# Nanobody mutations at the surface of an HMA domain

## The starting design

The starting design is a 115-residue nanobody modelled against an HMA domain-containing protein from Gammaproteobacteria. Nothing here was assayed: all structures and effects on binding are model predictions.

Target: MPNTCTDVMIHIVEELDDASINAIERELSSVDGVVSACVNEKARHLILVDYDPANIHASDLLHKVEHRGLHAQLVGL

Starting nanobody: QVQLQESGGGLVQAGGSLRLSCAASGSTVRGKLVTWYRQAPGKQREWVATMYPDDKLYYASSVEGRFTLSRDNAKNTVYLQMNSLKPEDTAVYYCNLVVDREGYWGQGTQVTVSS

A model of the two together, with the target as the first chain:
């Protein structure tokens, strides 16, 4: 499937419970320009975000995670 | 199949040192996201240190200045050098390696620091 969107991983160092993961997924998924934001059960410290880089920057997504009081970094795919 | 084996734990007096090893098979450790966590009985697993693919290092404030994370690509092993150990460092220590968007965990190694 050709994809005009791009991916980034956000690594979160804190151990998060299911409710916090779901809340972060919902928040990021609601951002204009984000196609999907999900956490793989096999990598619960990584959020894979598929987004339109013409609409939003990866740093904006990172800042939303950081605003929850979490320590995070962008990791390339 | 990616597998991780932690080792190097044990009983040590406060102020002492230990070096933990996390040996990988089924993947290289070079250029990978590597994290150490620890879990004391009855507590949530706690972040200790992370080395990012570009080798940038980050440490929890409780261990910064005392712990050093490194990797030896030739031996395919990640190390956590723990100096000036305190009783509150007592925990099972786990390494985590991310390969192809999946995280792999070892079984953990027990560190016990007596005062």
């Amino acid at each position: 499937m050709p994809n005009t969107c791009t991916d980034v991983m956000i690594h979160i160092v804190e151990e998060l419970d299911d409710a916090s993961i779901n809340a972060i997924e919902r928040e990021l998924s609601s951002v204009d320009g984000v196609v999907s934001a999900c956490v793989n059960e096999k990598a619960r410290h990584l959020i894979l975000v598929d987004y339109d880089p013409a609409n939003i920057h990866a740093s904006d997504l990172l800042h939303k995670v950081e605003h929850r009081g979490l320590h995070a970094q962008l990791v390339g795919l | 199949q990616v597998q991780l084996q932690e080792s190097g734990g044990g009983l040590v007096q406060a102020g002492g040192s230990l070096r933990l090893s996390c040996a990988a098979s089924g993947s290289t450790v070079r250029g990978k996201l590597v994290t150490w966590y620890r879990q004391a009985p009855g507590k949530q697993r706690e972040w200790v240190a992370t080395m990012y693919p570009d080798d940038k290092l980050y440490y929890a404030s409780s261990v910064e200045g005392r712990f050093t994370l490194s990797r030896d690509n030739a031996k395919n092993t990640v190390y956590l050098q723990m100096n000036s150990l305190k009783p509150e460092d007592t925990a099972v220590y786990y390494c985590n390696l991310v390969v192809d968007r999946e995280g792999y965990w070892g079984q953990g190694t027990q560190v016990t620091v007596s005062s």

Numbering is sequential along each chain and follows no antibody scheme. The nanobody's CDRs cover the target's strands: Leu33, Thr50 and Tyr52 meet target His11, while Val98 and Arg101 reach target Leu46 and Asp7, respectively. Framework residues Tyr37, Gln44, Arg45 and Trp47 engage the target loops carrying Val13, Glu15 and His45.

Each trial mutates the template, the best design so far, and is compared with it.

## Trial 1: R101V

With R101V in CDR3, predicted binding is much weaker. Arg101 forms a salt bridge with target Asp7 and lies against target Leu48 and Leu77. Valine has neither the charge nor the reach, which may explain why the variant finds no reliable pose.

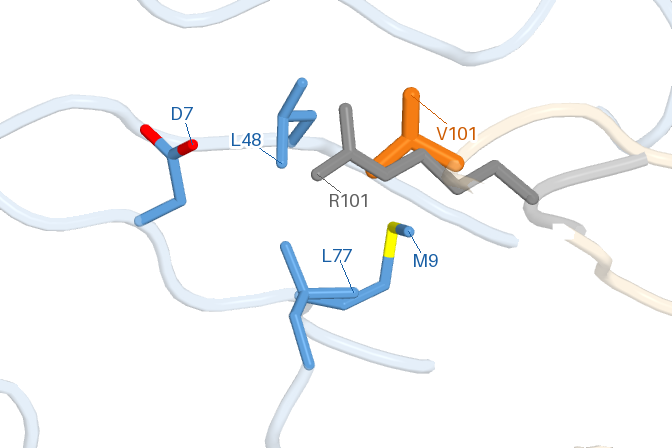
R101V near Asp7, Met9, Leu48 and Leu77, with the old side chain gray, the new one orange and target residues blue. Each close-up shows one of several predicted models, with close polar atoms joined by dashes; the discussion ignores those that don't recur across predictions.

## Trial 2: L33G/T50I/R101E

L33G/T50I/R101E comes out far behind in the prediction, and its placement is uncertain. Leu33 and Thr50 both rest on target His11; glycine removes one side chain and isoleucine enlarges the other. Glu101 could also repel target Asp7, but these effects cannot be separated.

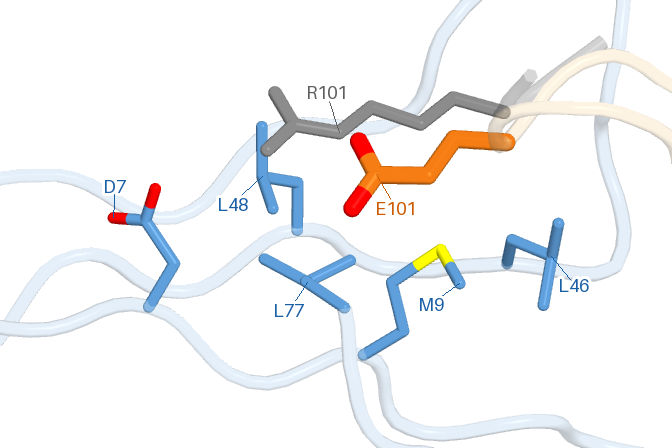
R101E, overlaid on the template pose, near target Asp7, Leu48 and Leu77.

## Trial 3: T35V/Y52W/P53V

After T35V/Y52W/P53V, the modelled interface deteriorates sharply, leaving no dependable pose. In the template, Thr35 only grazes target His11 and Pro53 sits on target Val75. Tyr52 hydrogen-bonds to target His11 and covers target Gln73 and Val75, a fit that bulkier tryptophan might upset.

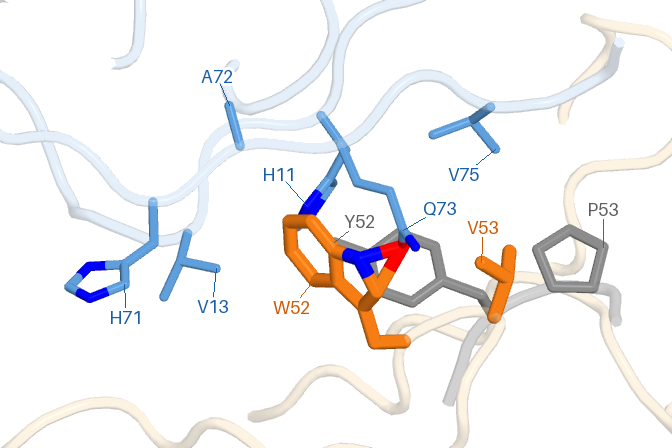
Y52W and P53V near target His11, Gln73 and Val75.

## Trial 4: L33H

L33H in CDR1 is predicted to bind much worse. Leu33 offers target His11 a nonpolar surface, and a flat, polar imidazole may be a poor substitute. The variant's pose is too uncertain to confirm this.

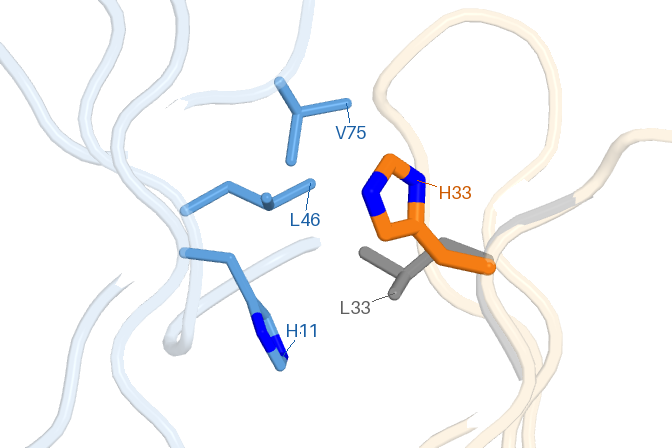
L33H, overlaid on the template pose, near target His11, Leu46 and Val75.

## Trial 5: G103H

G103H in CDR3 is expected to reduce affinity greatly. Gly103 makes a main-chain hydrogen bond with the backbone of target Lys42. No clear pose emerges with histidine, whose ring may fit badly against this loop.

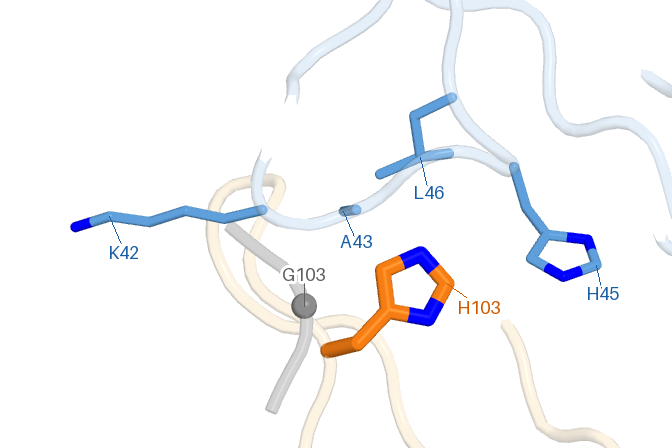
G103H beside target Lys42, Ala43 and His45.

## Trial 6: P53K/Y58R/G103R

For P53K/Y58R/G103R, predicted binding is far weaker, with no trustworthy pose. The mutations replace Pro53 on target Val75, Tyr58 on target Gln73 and Gly103 beside target Lys42. All add positive charge, which may be unwelcome near target Lys42 and Arg44 in particular.

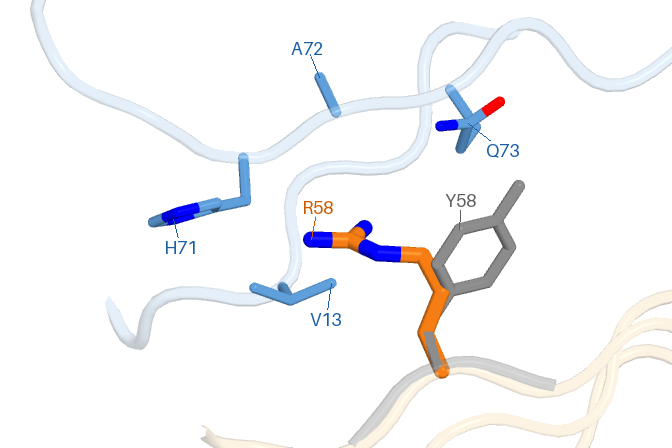
Y58R, overlaid on the template pose, near target His71 and Gln73.

## Trial 7: P53L/R101K/G103E

With P53L/R101K/G103E, the modelled interface improves, and this variant becomes the template. Leu53 keeps proline's contact with target Val75. Lys101 lies against target Met9 and Leu77, though arginine's salt bridge to target Asp7 is absent from this model.

Where glycine offered only its backbone, Glu103 nestles against target Ala43 and His45, hydrogen-bonding to the His45 side chain and to the backbone of target Arg44 and His45. A carboxylate suits a loop presenting hydrogen-bond donors, although this trial alone cannot apportion the gain.

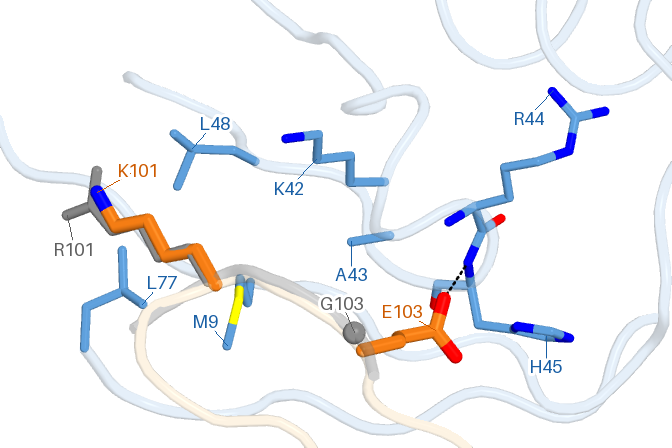
R101K and G103E with target Met9, Leu77 and the Lys42–His45 loop.

## Trial 8: L33V/V98D/K101Y

L33V/V98D/K101Y is predicted to bind far worse and cannot be placed with confidence. Valine shortens the side chain facing target His11, and tyrosine replaces the flexible, charged lysine beside target Met9 and Leu77. Aspartate puts a charge where Val98 touches nonpolar target Leu46. Any of these could contribute.

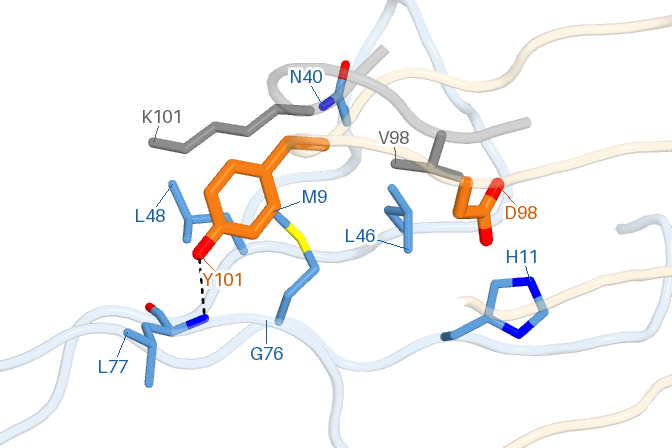
K101Y and V98D near target Met9, Leu46 and Leu77.

## Trial 9: L33T/Y58H/V98M

L33T/Y58H/V98M falls well behind in the prediction. Thr33 only brushes target His11 and Gln73, and His58 meets target His71 instead of Gln73. Met98 extends beyond target Leu46 to His11 and Val75, and Lys101 gains target Gly76, but Glu103 loses its bond to the target Arg44 backbone. The added packing apparently fails to offset the losses.

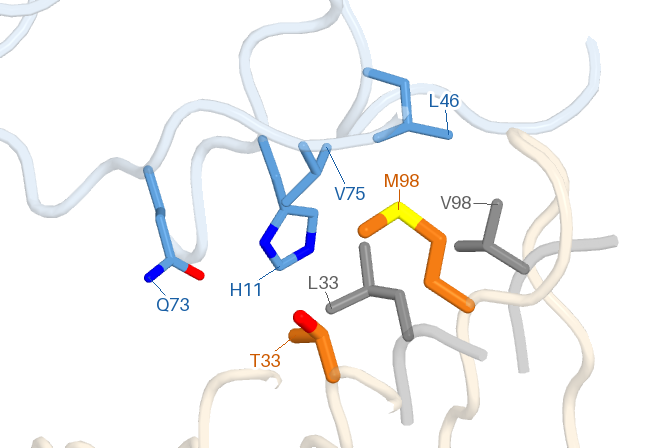
V98M and L33T near target His11, Leu46, Gln73 and Val75.

## Trial 10: T50L

T50L in CDR2 is expected to reduce affinity. Threonine touches target His11, whereas leucine leans on target Val13. In the framework, Gln44 gains a hydrogen bond to the target Glu15 backbone and Trp47 meets target Glu14. The contacts do not readily explain the decline, though the larger side chain may shift the fit.

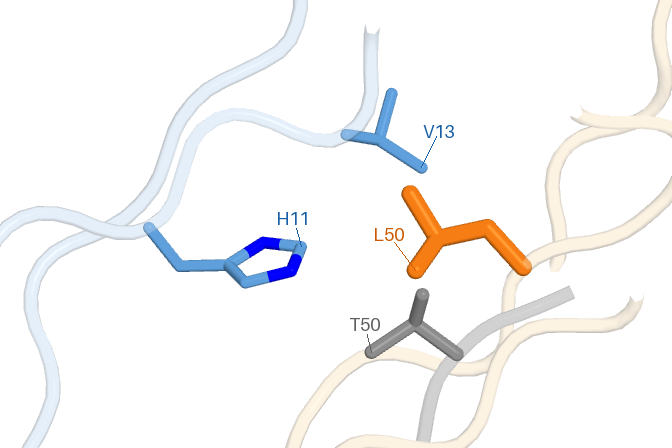
T50L beside target His11 and Val13.

## Trial 11: L53E

With L53E in CDR2, predicted binding is stronger, and the mutation is carried into the template. Leucine's packing on target Val75 gives way to a hydrogen bond between Glu53 and the backbone of target Gly76. This suggests that the spot just beyond the target strand rewards a polar partner more than hydrophobic contact.

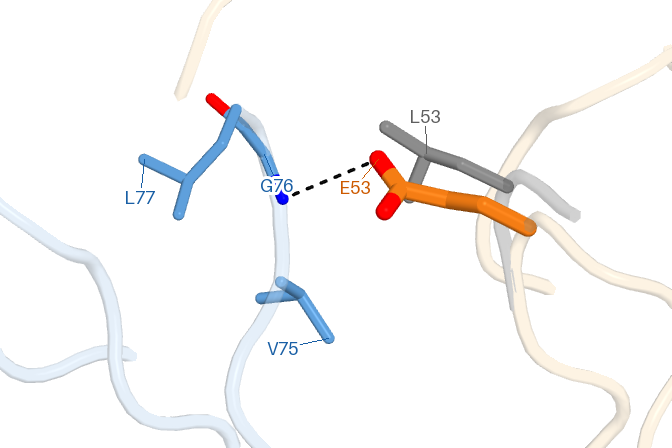
L53E near target Val75, Gly76 and Leu77.

## Trial 12: L33V/Y52D/E53Y

L33V/Y52D/E53Y makes the modelled interface deteriorate severely. Val33 still reaches target His11, but Asp52 keeps only target Gln73, giving up tyrosine's contacts with target His11 and Val75. Tyr53 loses the bond to target Gly76 and merely skims target Leu74. Glu103 picks up target Leu46 but loses hydrogen bonds to the target Lys42 backbone and His45 side chain, suggesting a disturbance that spreads across the interface.

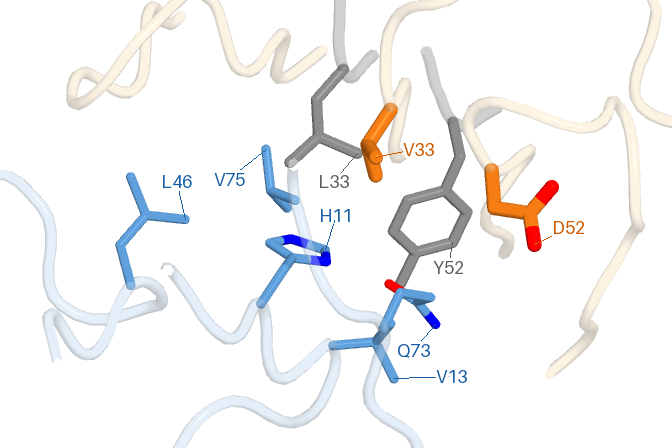
Y52D and L33V near target His11, Gln73 and Val75.

## Trial 13: E103G

The reversion E103G is expected to reduce affinity sharply, and no reliable pose remains. In the template, Glu103 bonds backbone to backbone with target Lys42 while also gripping target Ala43, Arg44 and His45. Removing its side chain isolates its importance in this template and suggests that it drove much of the gain in trial 7.

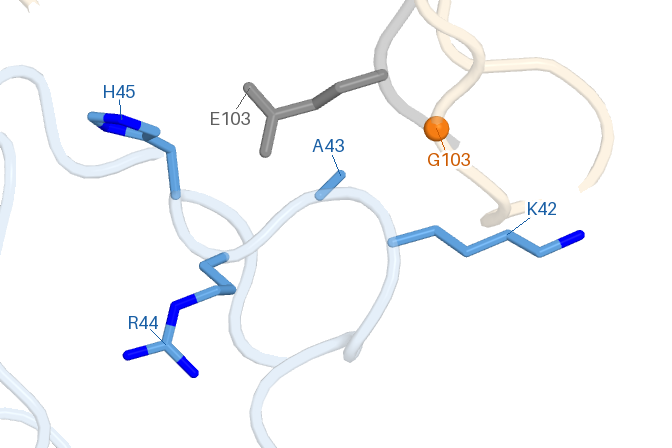
E103G beside target Lys42, Ala43, Arg44 and His45.

## Trial 14: L33Y

L33Y is predicted to bind much worse. The pose is again unresolved, so the cause is uncertain. Like histidine, tyrosine puts a polar aromatic group where leucine meets target His11, and its shape may not suit that space.

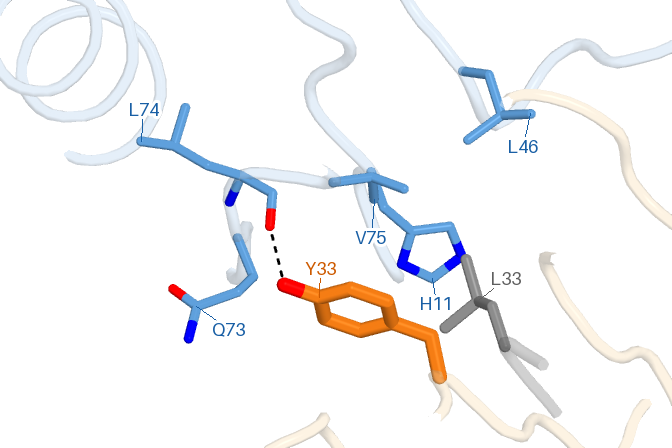
L33Y near target His11, Leu46 and Val75.

## Trial 15: Y52N/E102T/E103G

Y52N/E102T/E103G comes out far behind in the prediction, without a credible pose. Asparagine lacks the ring that spans target His11, Gln73 and Val75, while Glu102 has only marginal contact with target Lys42 and Ala43 to lose. Since E103G alone is heavily penalized, little can be concluded about the other two mutations.

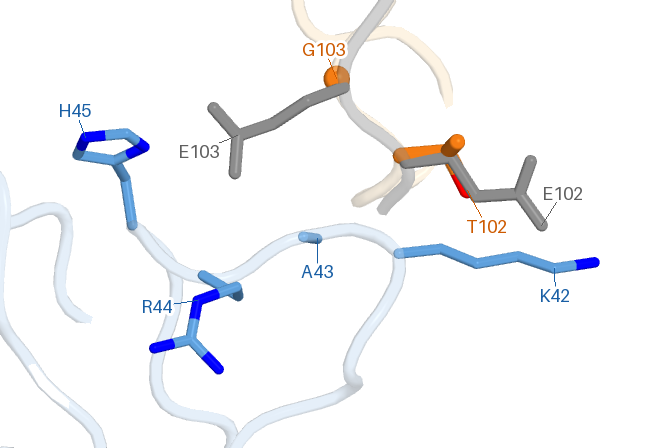
E103G and E102T, overlaid on the template pose, beside the target's Lys42–His45 loop.

## Trial 16: T35Y/Y52N/E103Q

With T35Y/Y52N/E103Q, predicted binding is much weaker and the placement is unreliable. Tyr35 adds bulk near target His11, and Asn52 again removes an aromatic ring. Gln103 keeps glutamate's length but not its charge, which could loosen the hold on the target loop; its own effect is not isolated.

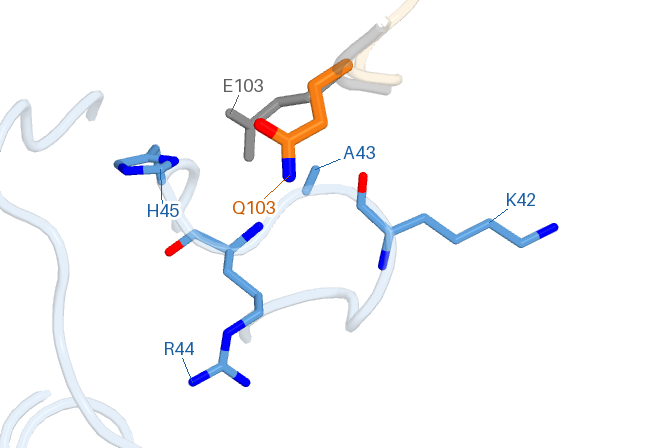
E103Q, overlaid on the template pose, beside the target's Lys42–His45 loop.

## The final design

The best design is the trial 11 variant, which differs from the start by P53E/R101K/G103E.

Final nanobody: QVQLQESGGGLVQAGGSLRLSCAASGSTVRGKLVTWYRQAPGKQREWVATMYEDDKLYYASSVEGRFTLSRDNAKNTVYLQMNSLKPEDTAVYYCNLVVDKEEYWGQGTQVTVSS

It is predicted to bind far better than the starting design, with moderate confidence in the interface. In this model, Lys101 forms a salt bridge with target Asp7 and rests on target Met9, and framework Trp105 touches target His45.

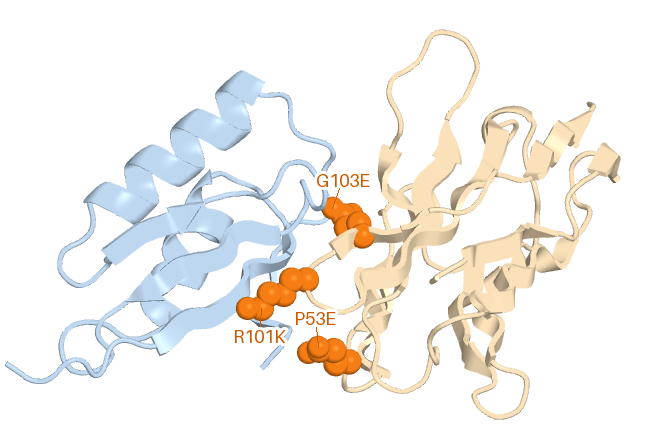
The final complex, with the target pale blue, the nanobody pale orange and the mutated side chains as orange spheres.

## What the target wants from a binder

The predictions favor a packed center with polar anchors around it. The best-supported anchors are Glu103, against the target's Lys42–His45 loop, and Glu53, at the backbone of target Gly76. Position 101 appears to need a long, positive side chain near target Asp7, either lysine or arginine.

At the center, the predictions favor Leu33 and Tyr52 on target His11, with the smaller Thr50 nearby. Val98 suits target Leu46 and Tyr58 suits target Gln73, although positions 52, 58 and 98 change only in combinations. The unmutated framework completes the interface, with Tyr37 on target Val13 and His45, Trp47 on target Val13, and Arg45 paired with target Glu15.

The clearest substitutions to avoid are histidine or tyrosine at 33, leucine at 50, valine at 101, and histidine or a return to glycine at 103.